The target is a TLC domain-containing protein from a viral metagenome.

Target sequence: METFIALISVTSFTALFSMLDRALTYKGFEGVYYIVHSLHNAAIVLTTIPDLYHTFTDLYHVDTYPPNYLAIQLCFALHLYHVALYYPKFRFDDWLHHILMVGLALPIGSLEMSHTFTGLSLFFTTGLPGGIDYALLALNRNGLITRNTEKGINTFLNVWIRSPGCCGMAALGIASMLSSPDHFSILALVPCILNYWNGQYFMKQVVEDYANLNR

Starting binder: GLSFKERAIDAFNEMLDLLDNGEAPDVDAILKKYGVDVEDFFSFPYHSYSDDIKDIIDDLEEKYKAKKAAQ

Structure prediction before any mutation:
Amino acid sequence: METFIALISVTSFTALFSMLDRALTYKGFEGVYYIVHSLHNAAIVLTTIPDLYHTFTDLYHVDTYPPNYLAIQLCFALHLYHVALYYPKFRFDDWLHHILMVGLALPIGSLEMSHTFTGLSLFFTTGLPGGIDYALLALNRNGLITRNTEKGINTFLNVWIRSPGCCGMAALGIASMLSSPDHFSILALVPCILNYWNGQYFMKQVVEDYANLNR
Amino acid sequence: GLSFKERAIDAFNEMLDLLDNGEAPDVDAILKKYGVDVEDFFSFPYHSYSDDIKDIIDDLEEKYKAKKAAQ
């Protein structure tokens, strides 16, 4: 039942993102992938707000809350949509990212971590900061803002919001495991480490791009 | 002297300026100006570039190859 419902949900969201992509492309919009990704990220924000609320108001009981499968399913569907429509343009690192995310990070996050921490992770990695930046990228692609404006704002978002959020989630996840050694799972270290690395890796890229753009 | 990386970044920024003004950059002319080989430019590892910059470079390469194939 749960597996069947999850399969229908992921397939339906993948189809929805793909159909939206095709409709926007037919209408002549530029940067369609950025538009779809921004809308996906808005949905991640909305579906993970309870996870943020529980973290802020009930930190010591976050493991008691029910699973938030919807955010995980949306993220899975976005990655499948990206492969389905854009695979001819994938470089090796694009394939590696998708294999690691779909094959490792999302499955382990769904099985081995508190869903509150998974939701917190998704909020920062593919939610609010990235959602704002994908909207800015779409605006730039349609000539509404400059690239330098987008890179400057995204540098702020990464330095002050995205990276600290990713690192904070990783720290909370690791601290939780150390506080309950009988429930320690070596596999849950994987999404914590990847979340820390993701935050740092993308922040470095954004800061360097901004610096290089302004040589 | 400027390093290869510095010259490649400067060449790319000139291409970006043209693209931002709605102009198609003359890739061969720009790369010659900065002393950057075209094969080295497009094969340069982009681990320091974000994914959106990589997308722009891939699009430039696609158009460049299409232009050469049409000659």
């Amino acid at each position: 039942m749960e597996t069947f419902i999850a399969l229908i949900s992921v397939t339906s969201f993948t189809a929805l993102f793909s159909m939206l992509d095709r409709a926007l492309t037919y209408k002549g919009f530029e940067g369609v992938y950025y538009i779809v990704h921004s809308l996906h990220n808005a949905a991640i924000v909305l579906t993970t707000i309870p996870d943020l609320y529980h973290t802020f108001t009930d930190l010591y009981h976050v493991d008691t809350y029910p699973p938030n499968y919807l955010a995980i399913q949306l993220c899975f569907a976005l990655h499948l949509y990206h492969v389905a429509l854009y695979y001819p343009k994938f470089r090796f690192d694009d394939w590696l990212h998708h294999i690691l995310m779909v094959g490792l990070a999302l499955p382990i996050g769904s099985l081995e971590m508190s869903h509150t921490f998974t939701g917190l992770s998704l909020f920062f990695t593919t939610g609010l900061p990235g959602g704002i930046d994908y909207a800015l990228l779409a605006l730039n692609r349609n000539g509404l803002i400059t690239r330098n404006t987008e890179k400057g704002i995204n540098t702020f978002l990464n330095v002050w919001i995205r990276s600290p959020g990713c690192c904070g989630m990783a720290a909370l996840g690791i601290a939780s495991m150390l506080s309950s050694p009988d429930h320690f799972s070596i596999l849950a270290l994987v999404p914590c480490i990847l979340n820390y690395w993701n935050g740092q890796y993308f922040m470095k890229q954004v800061v360097e791009d901004y610096a290089n753009l302004n040589r | 002297g400027l390093s290869f990386k510095e010259r490649a970044i400067d060449a790319f920024n000139e291409m970006l300026d043209l693209l931002d003004n709605g102009e198609a950059p003359d890739v061969d002319a720009i790369l010659k100006k900065y002393g950057v080989d075209v094969e080295d430019f497009f094969s340069f590892p982009y681990h320091s570039y974000s994914d959106d910059i990589k997308d722009i470079i891939d699009d430039l390469e696609e158009k460049y190859k299409a232009k050469k194939a049409a000659q």

Every structure and effect described here is computed, and none has been confirmed by experiment.

What happens when the binder takes D10F, Y49F and S50D together? The mutant is predicted to bind more weakly. F10 still touches target R215 but cannot keep the salt bridge. F49 trades a backbone hydrogen bond with target Q205 for contact with D93 and Y201. The loop residue S50 hydrogen-bonded to target K151 and D209; D50 pairs with the lysine but sits near the acidic E150 and D209, which may offset that gain. The starting design remains the template.

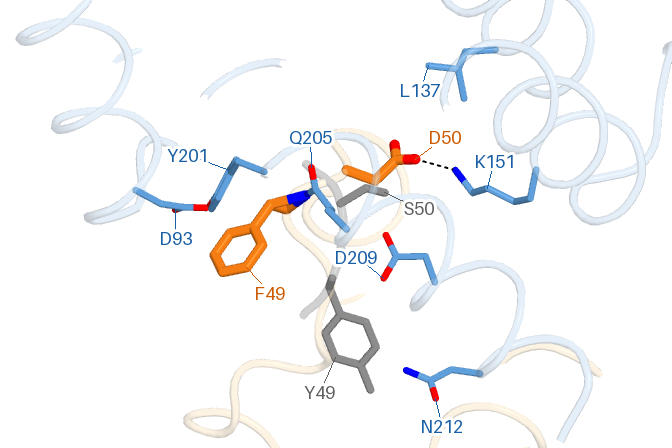
S50D and Y49F near target D93, K151, Y201 and D209, with old side chains gray, new ones orange and target residues blue. These views use one predicted model apiece and draw its polar contacts as dashes; the text counts only contacts that most of the models share.

How about S50H, D55L and E61D? These are predicted to impair binding severely, and the mutant cannot be placed reliably on the target. They disturb the loop's hydrogen bonds, D55's bond to target Y34 and E61's salt bridge with target R91, so the cause could lie with any of them.

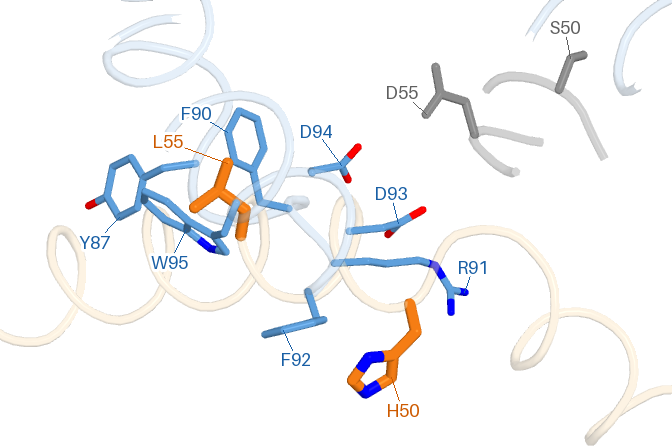
S50H and D55L overlaid on the template's pose, near target R91, D93 and D94.

What does F42Q do alone? Predicted binding falls sharply, with no dependable pose. F42, in the binder's third helix, only grazes target R91, so contacts do not explain this. Perhaps the ring supports the binder's own fold.

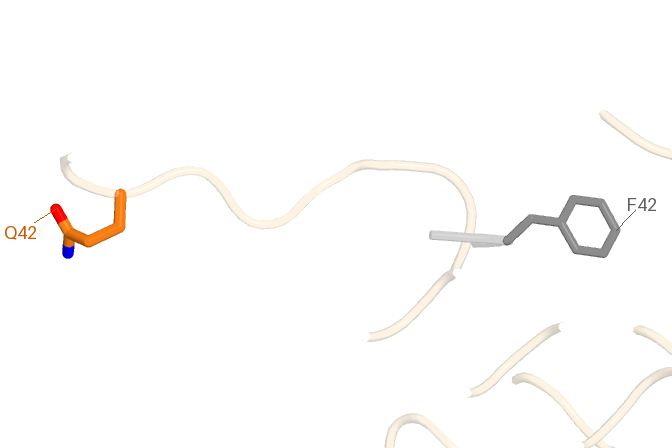
F42Q overlaid on the template's pose, with no target residue close enough to draw.

Where do E6D, H47N and D52N lead? To much weaker predicted binding and an uncertain placement. The first change shortens an acid paired with target R215, the second alters a residue whose backbone bonds to target Q205, and the third neutralizes the partner of target K151.

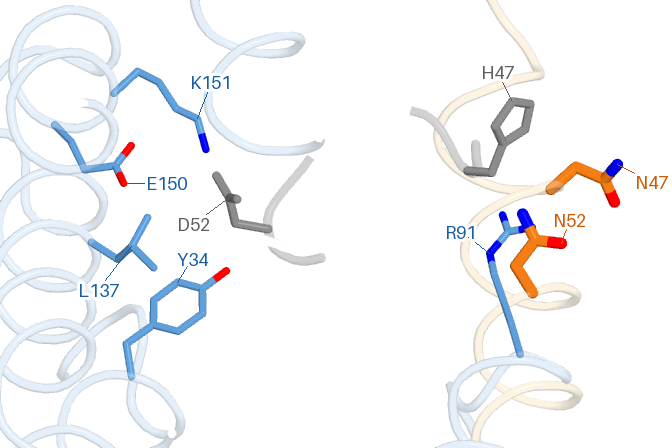
D52N and H47N overlaid on the template's pose, near target R91, E150 and K151.

And D52V by itself? It is predicted to impair binding greatly, again leaving no trustworthy pose. In the binder's fifth helix, D52 lies against target L137 and forms a salt bridge with K151, though E150 and D209 are close. Valine removes both attraction and repulsion, and the result suggests that the aspartate is worth having on balance.

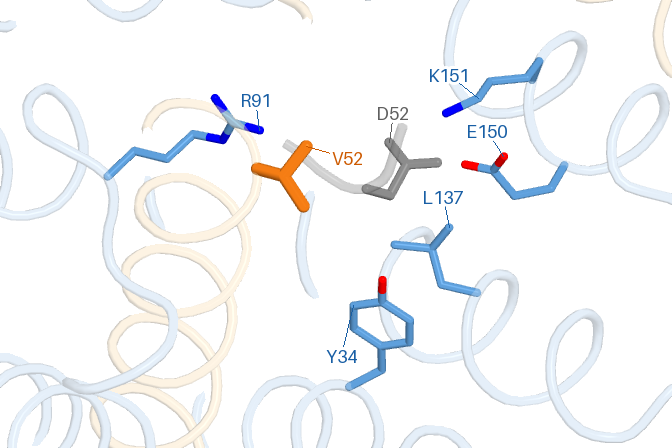
D52V overlaid on the template's pose, near target L137, E150 and K151.

What follows from E6Y, N13Q and Y49E? Predicted binding declines, and the binder adopts a different pose. Position 6 leaves target R215 for a hydrogen bond with D209, while Q13 loses the bond N13 made to the backbone of target N212. E49 pairs with target K151 but also approaches the like charge of D209. The new contacts apparently fail to replace the old.

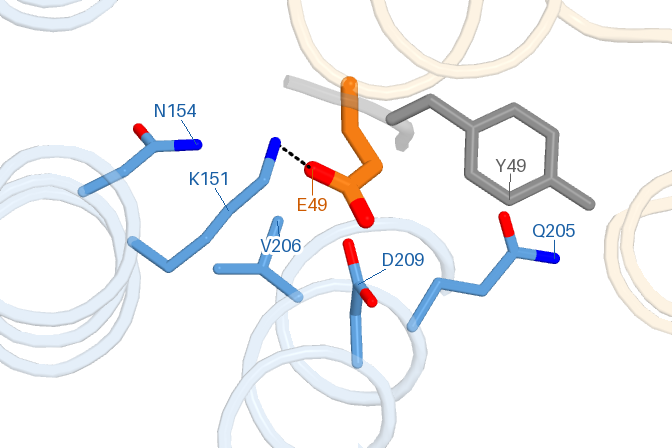
Y49E near target K151, V206 and D209, with the old binder overlaid on the new pose.

Suppose the changes are L16A, S50A and D52P? The model predicts a large loss of binding and finds no convincing arrangement. The alanines remove a side chain resting on target R147 and a hydroxyl bonded to K151 and D209. Proline removes the acid at 52 and may also constrain the backbone.

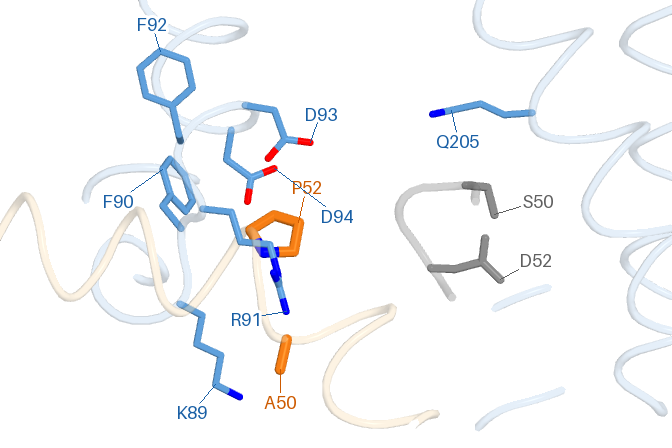
D52P and S50A overlaid on the template's pose, near target R91, D93 and Q205.

What is the effect of K54H? A severe impairment of binding is predicted, with the pose unresolved. K54, in the fifth helix, forms a salt bridge with target D93. Histidine is shorter and mostly neutral, so it probably cannot serve this acidic patch.

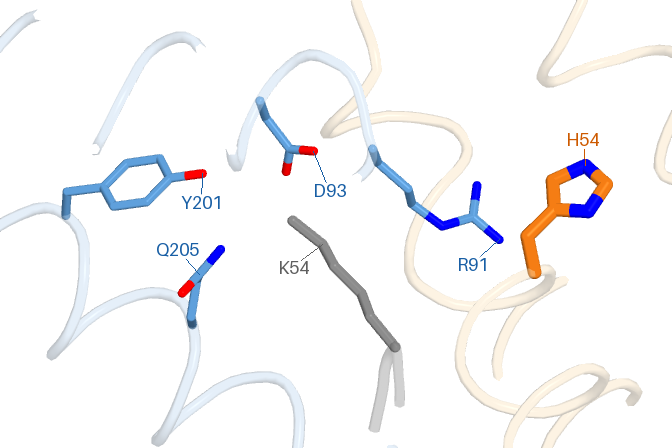
K54H overlaid on the template's pose, near target R91 and D93.

How do N13T, L16Y and S50N fare? Together they are predicted to weaken binding greatly, and no reliable complex emerges. Each keeps some of the old chemistry, but the altered shapes may not suit the contacts with target N212, R147 and the K151–D209 pair, respectively.

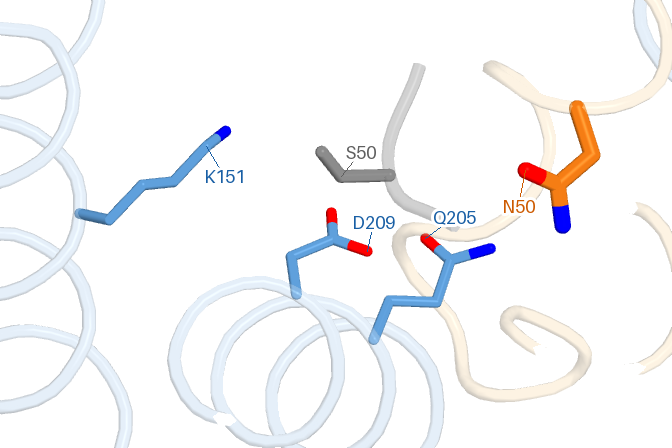
S50N overlaid on the template's pose, near target K151, Q205 and D209.

What comes of K5S, A8S and I53Y? This mutant is predicted to improve binding, and it becomes the template. Positions 5 and 8, in the first helix, make no lasting target contact before or after. I53 touched target K151, whereas the larger Y53 also reaches R147 and D209. That broader contact is a plausible cause, although the serines may contribute. The gain comes despite losing the salt bridge from binder E6 to target R215 and the hydrogen bond from binder S50 to target K151.

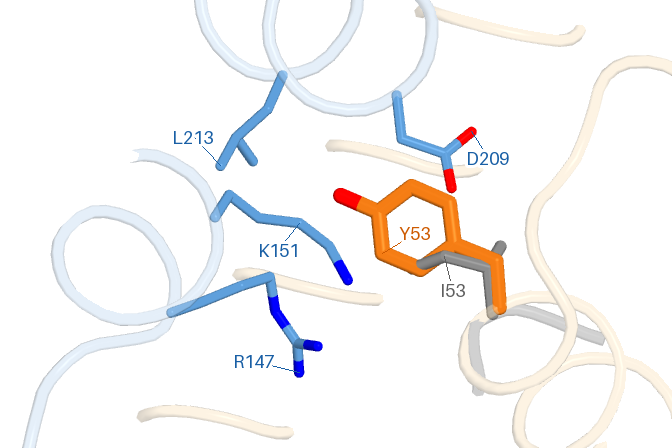
I53Y beside target R147, K151, D209 and L213.

On this template, what does I9G do? It is predicted to impair binding. I9 rests against target N212 and R215, and glycine loses both contacts. The pose shifts, and binder E6 and N13 lose their partners too, suggesting that the isoleucine helps seat the first helix.

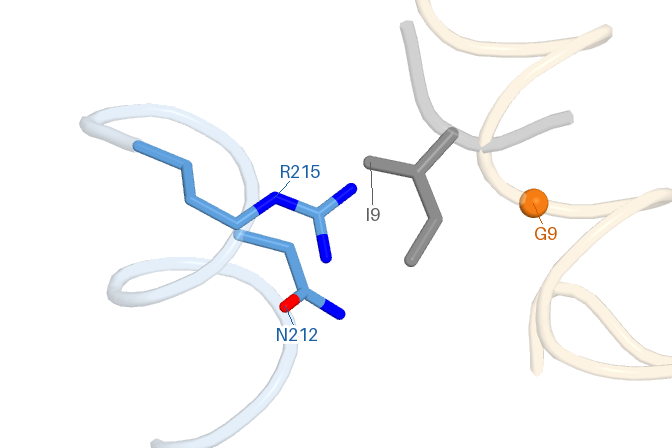
I9G beside target N212 and R215.

What about D20Q, H47N and I56E? Predicted binding drops steeply. Q20 exchanges a salt bridge with target R147 for hydrogen bonds to N140 and R147. N47 touches target Q205 without the former backbone bond, and position 56 stays peripheral. In the shifted pose binder D17 takes up R147, but I9 and N13 lose their hold around target N212.

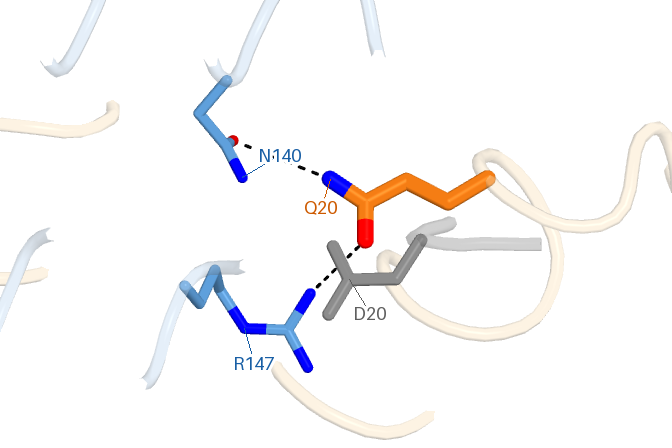
D20Q beside target N140 and R147.

How does the binder respond to D58T? With a large predicted loss of binding. D58, in the fifth helix, forms a salt bridge with R91 in a target loop, which the neutral threonine merely brushes. The pose shifts and contacts at binder positions 9, 49 and 50 are lost, so this charge pair probably helps align the whole interface.

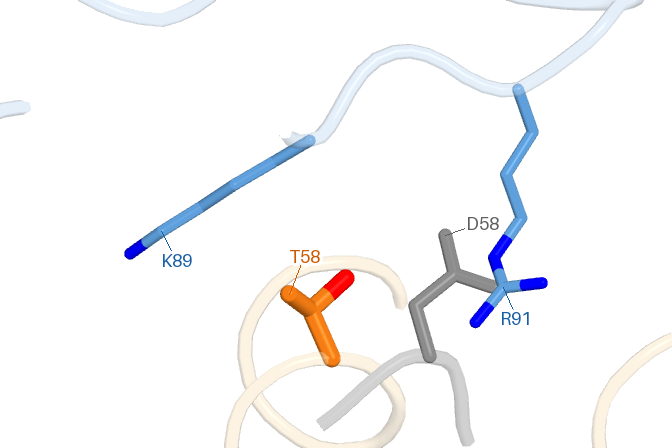
D58T beside target K89 and R91.

What if E6H, Y46T and D52W are combined? They are predicted to impair binding heavily, leaving the placement in doubt. E6 touched target R215, and the ring of Y46 lay against target R91. Tryptophan puts a bulky neutral group where D52 paired with target K151, though its share of the loss is unknown.

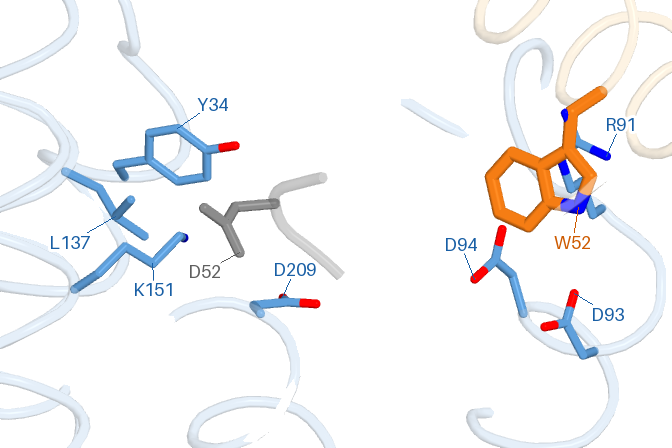
D52W overlaid on the template's pose, near target L137, K151 and D209.

What is the result of N13F, Y53V and E61D? Far weaker binding is predicted, without a settled pose. Phenylalanine cannot make N13's side-chain hydrogen bond, valine offers target R147, K151 and D209 only a small nonpolar surface, and the shorter acid at 61 may fall short of target R91.

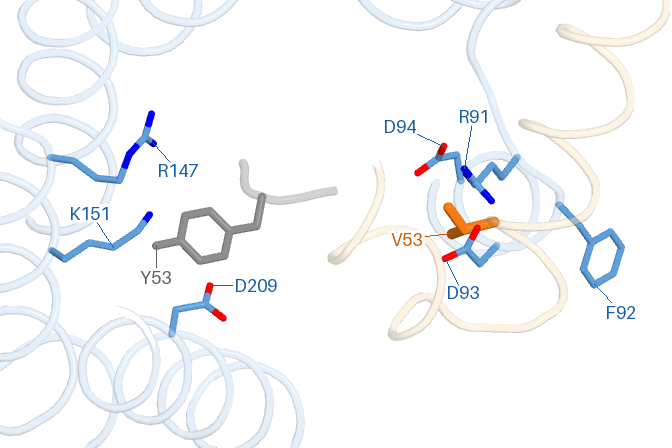
Y53V overlaid on the template's pose, near target R147, K151 and D209.

How do E6L, D51L and E62Q compare with the template? They are predicted to impair binding substantially. Where D51 had no stable partner, L51 meets target Y134 and L137 and bonds through its backbone to Y34. Yet L6 scarcely reaches target R215, Q62 loses a faint contact with target K89, and the shifted pose gives up contacts at binder positions 9, 49 and 50.

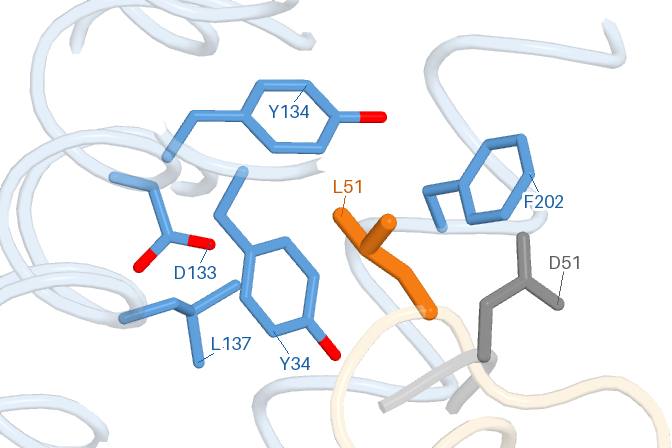
D51L beside target Y34, Y134 and L137.

What does Y53N bring? A predicted improvement in binding, so it joins the template. The tyrosine lay against target R147, K151 and D209, while asparagine, both a donor and an acceptor, hydrogen-bonds to K151 and D209. Binder S50 releases D209 and Y49 loses its backbone bond to target Q205, but Y46 now bonds to D209 and touches N212. A compact amide seems to suit this charged pair while letting its neighbors rearrange.

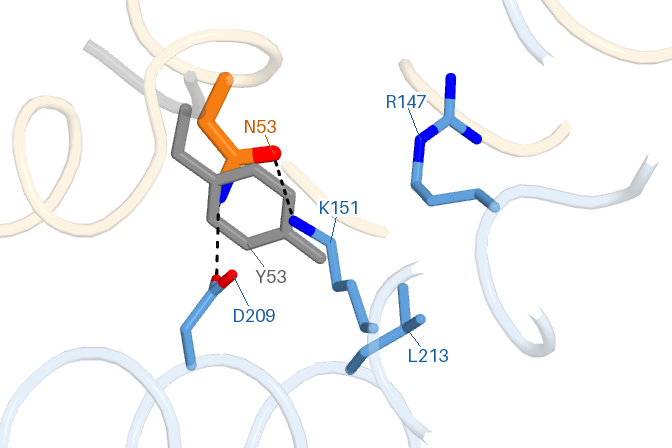
Y53N beside target R147, K151, D209 and L213.

That mutant is the best overall. It differs from the start by K5S, A8S and I53N, has a confidently modelled interface and is predicted to bind far better.

Final binder: GLSFSERSIDAFNEMLDLLDNGEAPDVDAILKKYGVDVEDFFSFPYHSYSDDNKDIIDDLEEKYKAKKAAQ

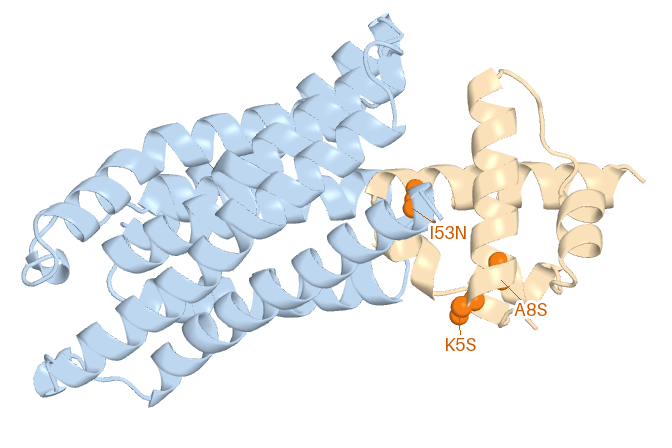
The final complex, with the target pale blue, the binder pale orange and the changed side chains as orange spheres.

So what does this target want? The predictions favor a binder that complements its charges. Single changes support an acid at binder position 58 for target R91, an aspartate at 52, which finally pairs with target R141 and R147, and a lysine at 54 for the target's D93–D94 patch. They also favor asparagine at 53 to bridge target K151 and D209, a hydrophobic side chain at 9 against target N212 and R215, and keeping F42.

With less direct evidence, the modelled interface favors acids at binder positions 10, 20 and 55 for target R215, R147 and R141, respectively, along with the hydrogen bonds of binder N13, Y46 and S50. The predictions argue against neutralizing the key charges, stripping the side chain from position 9, or gaining a local contact at the cost of pulling the first helix away from target N212 and R215.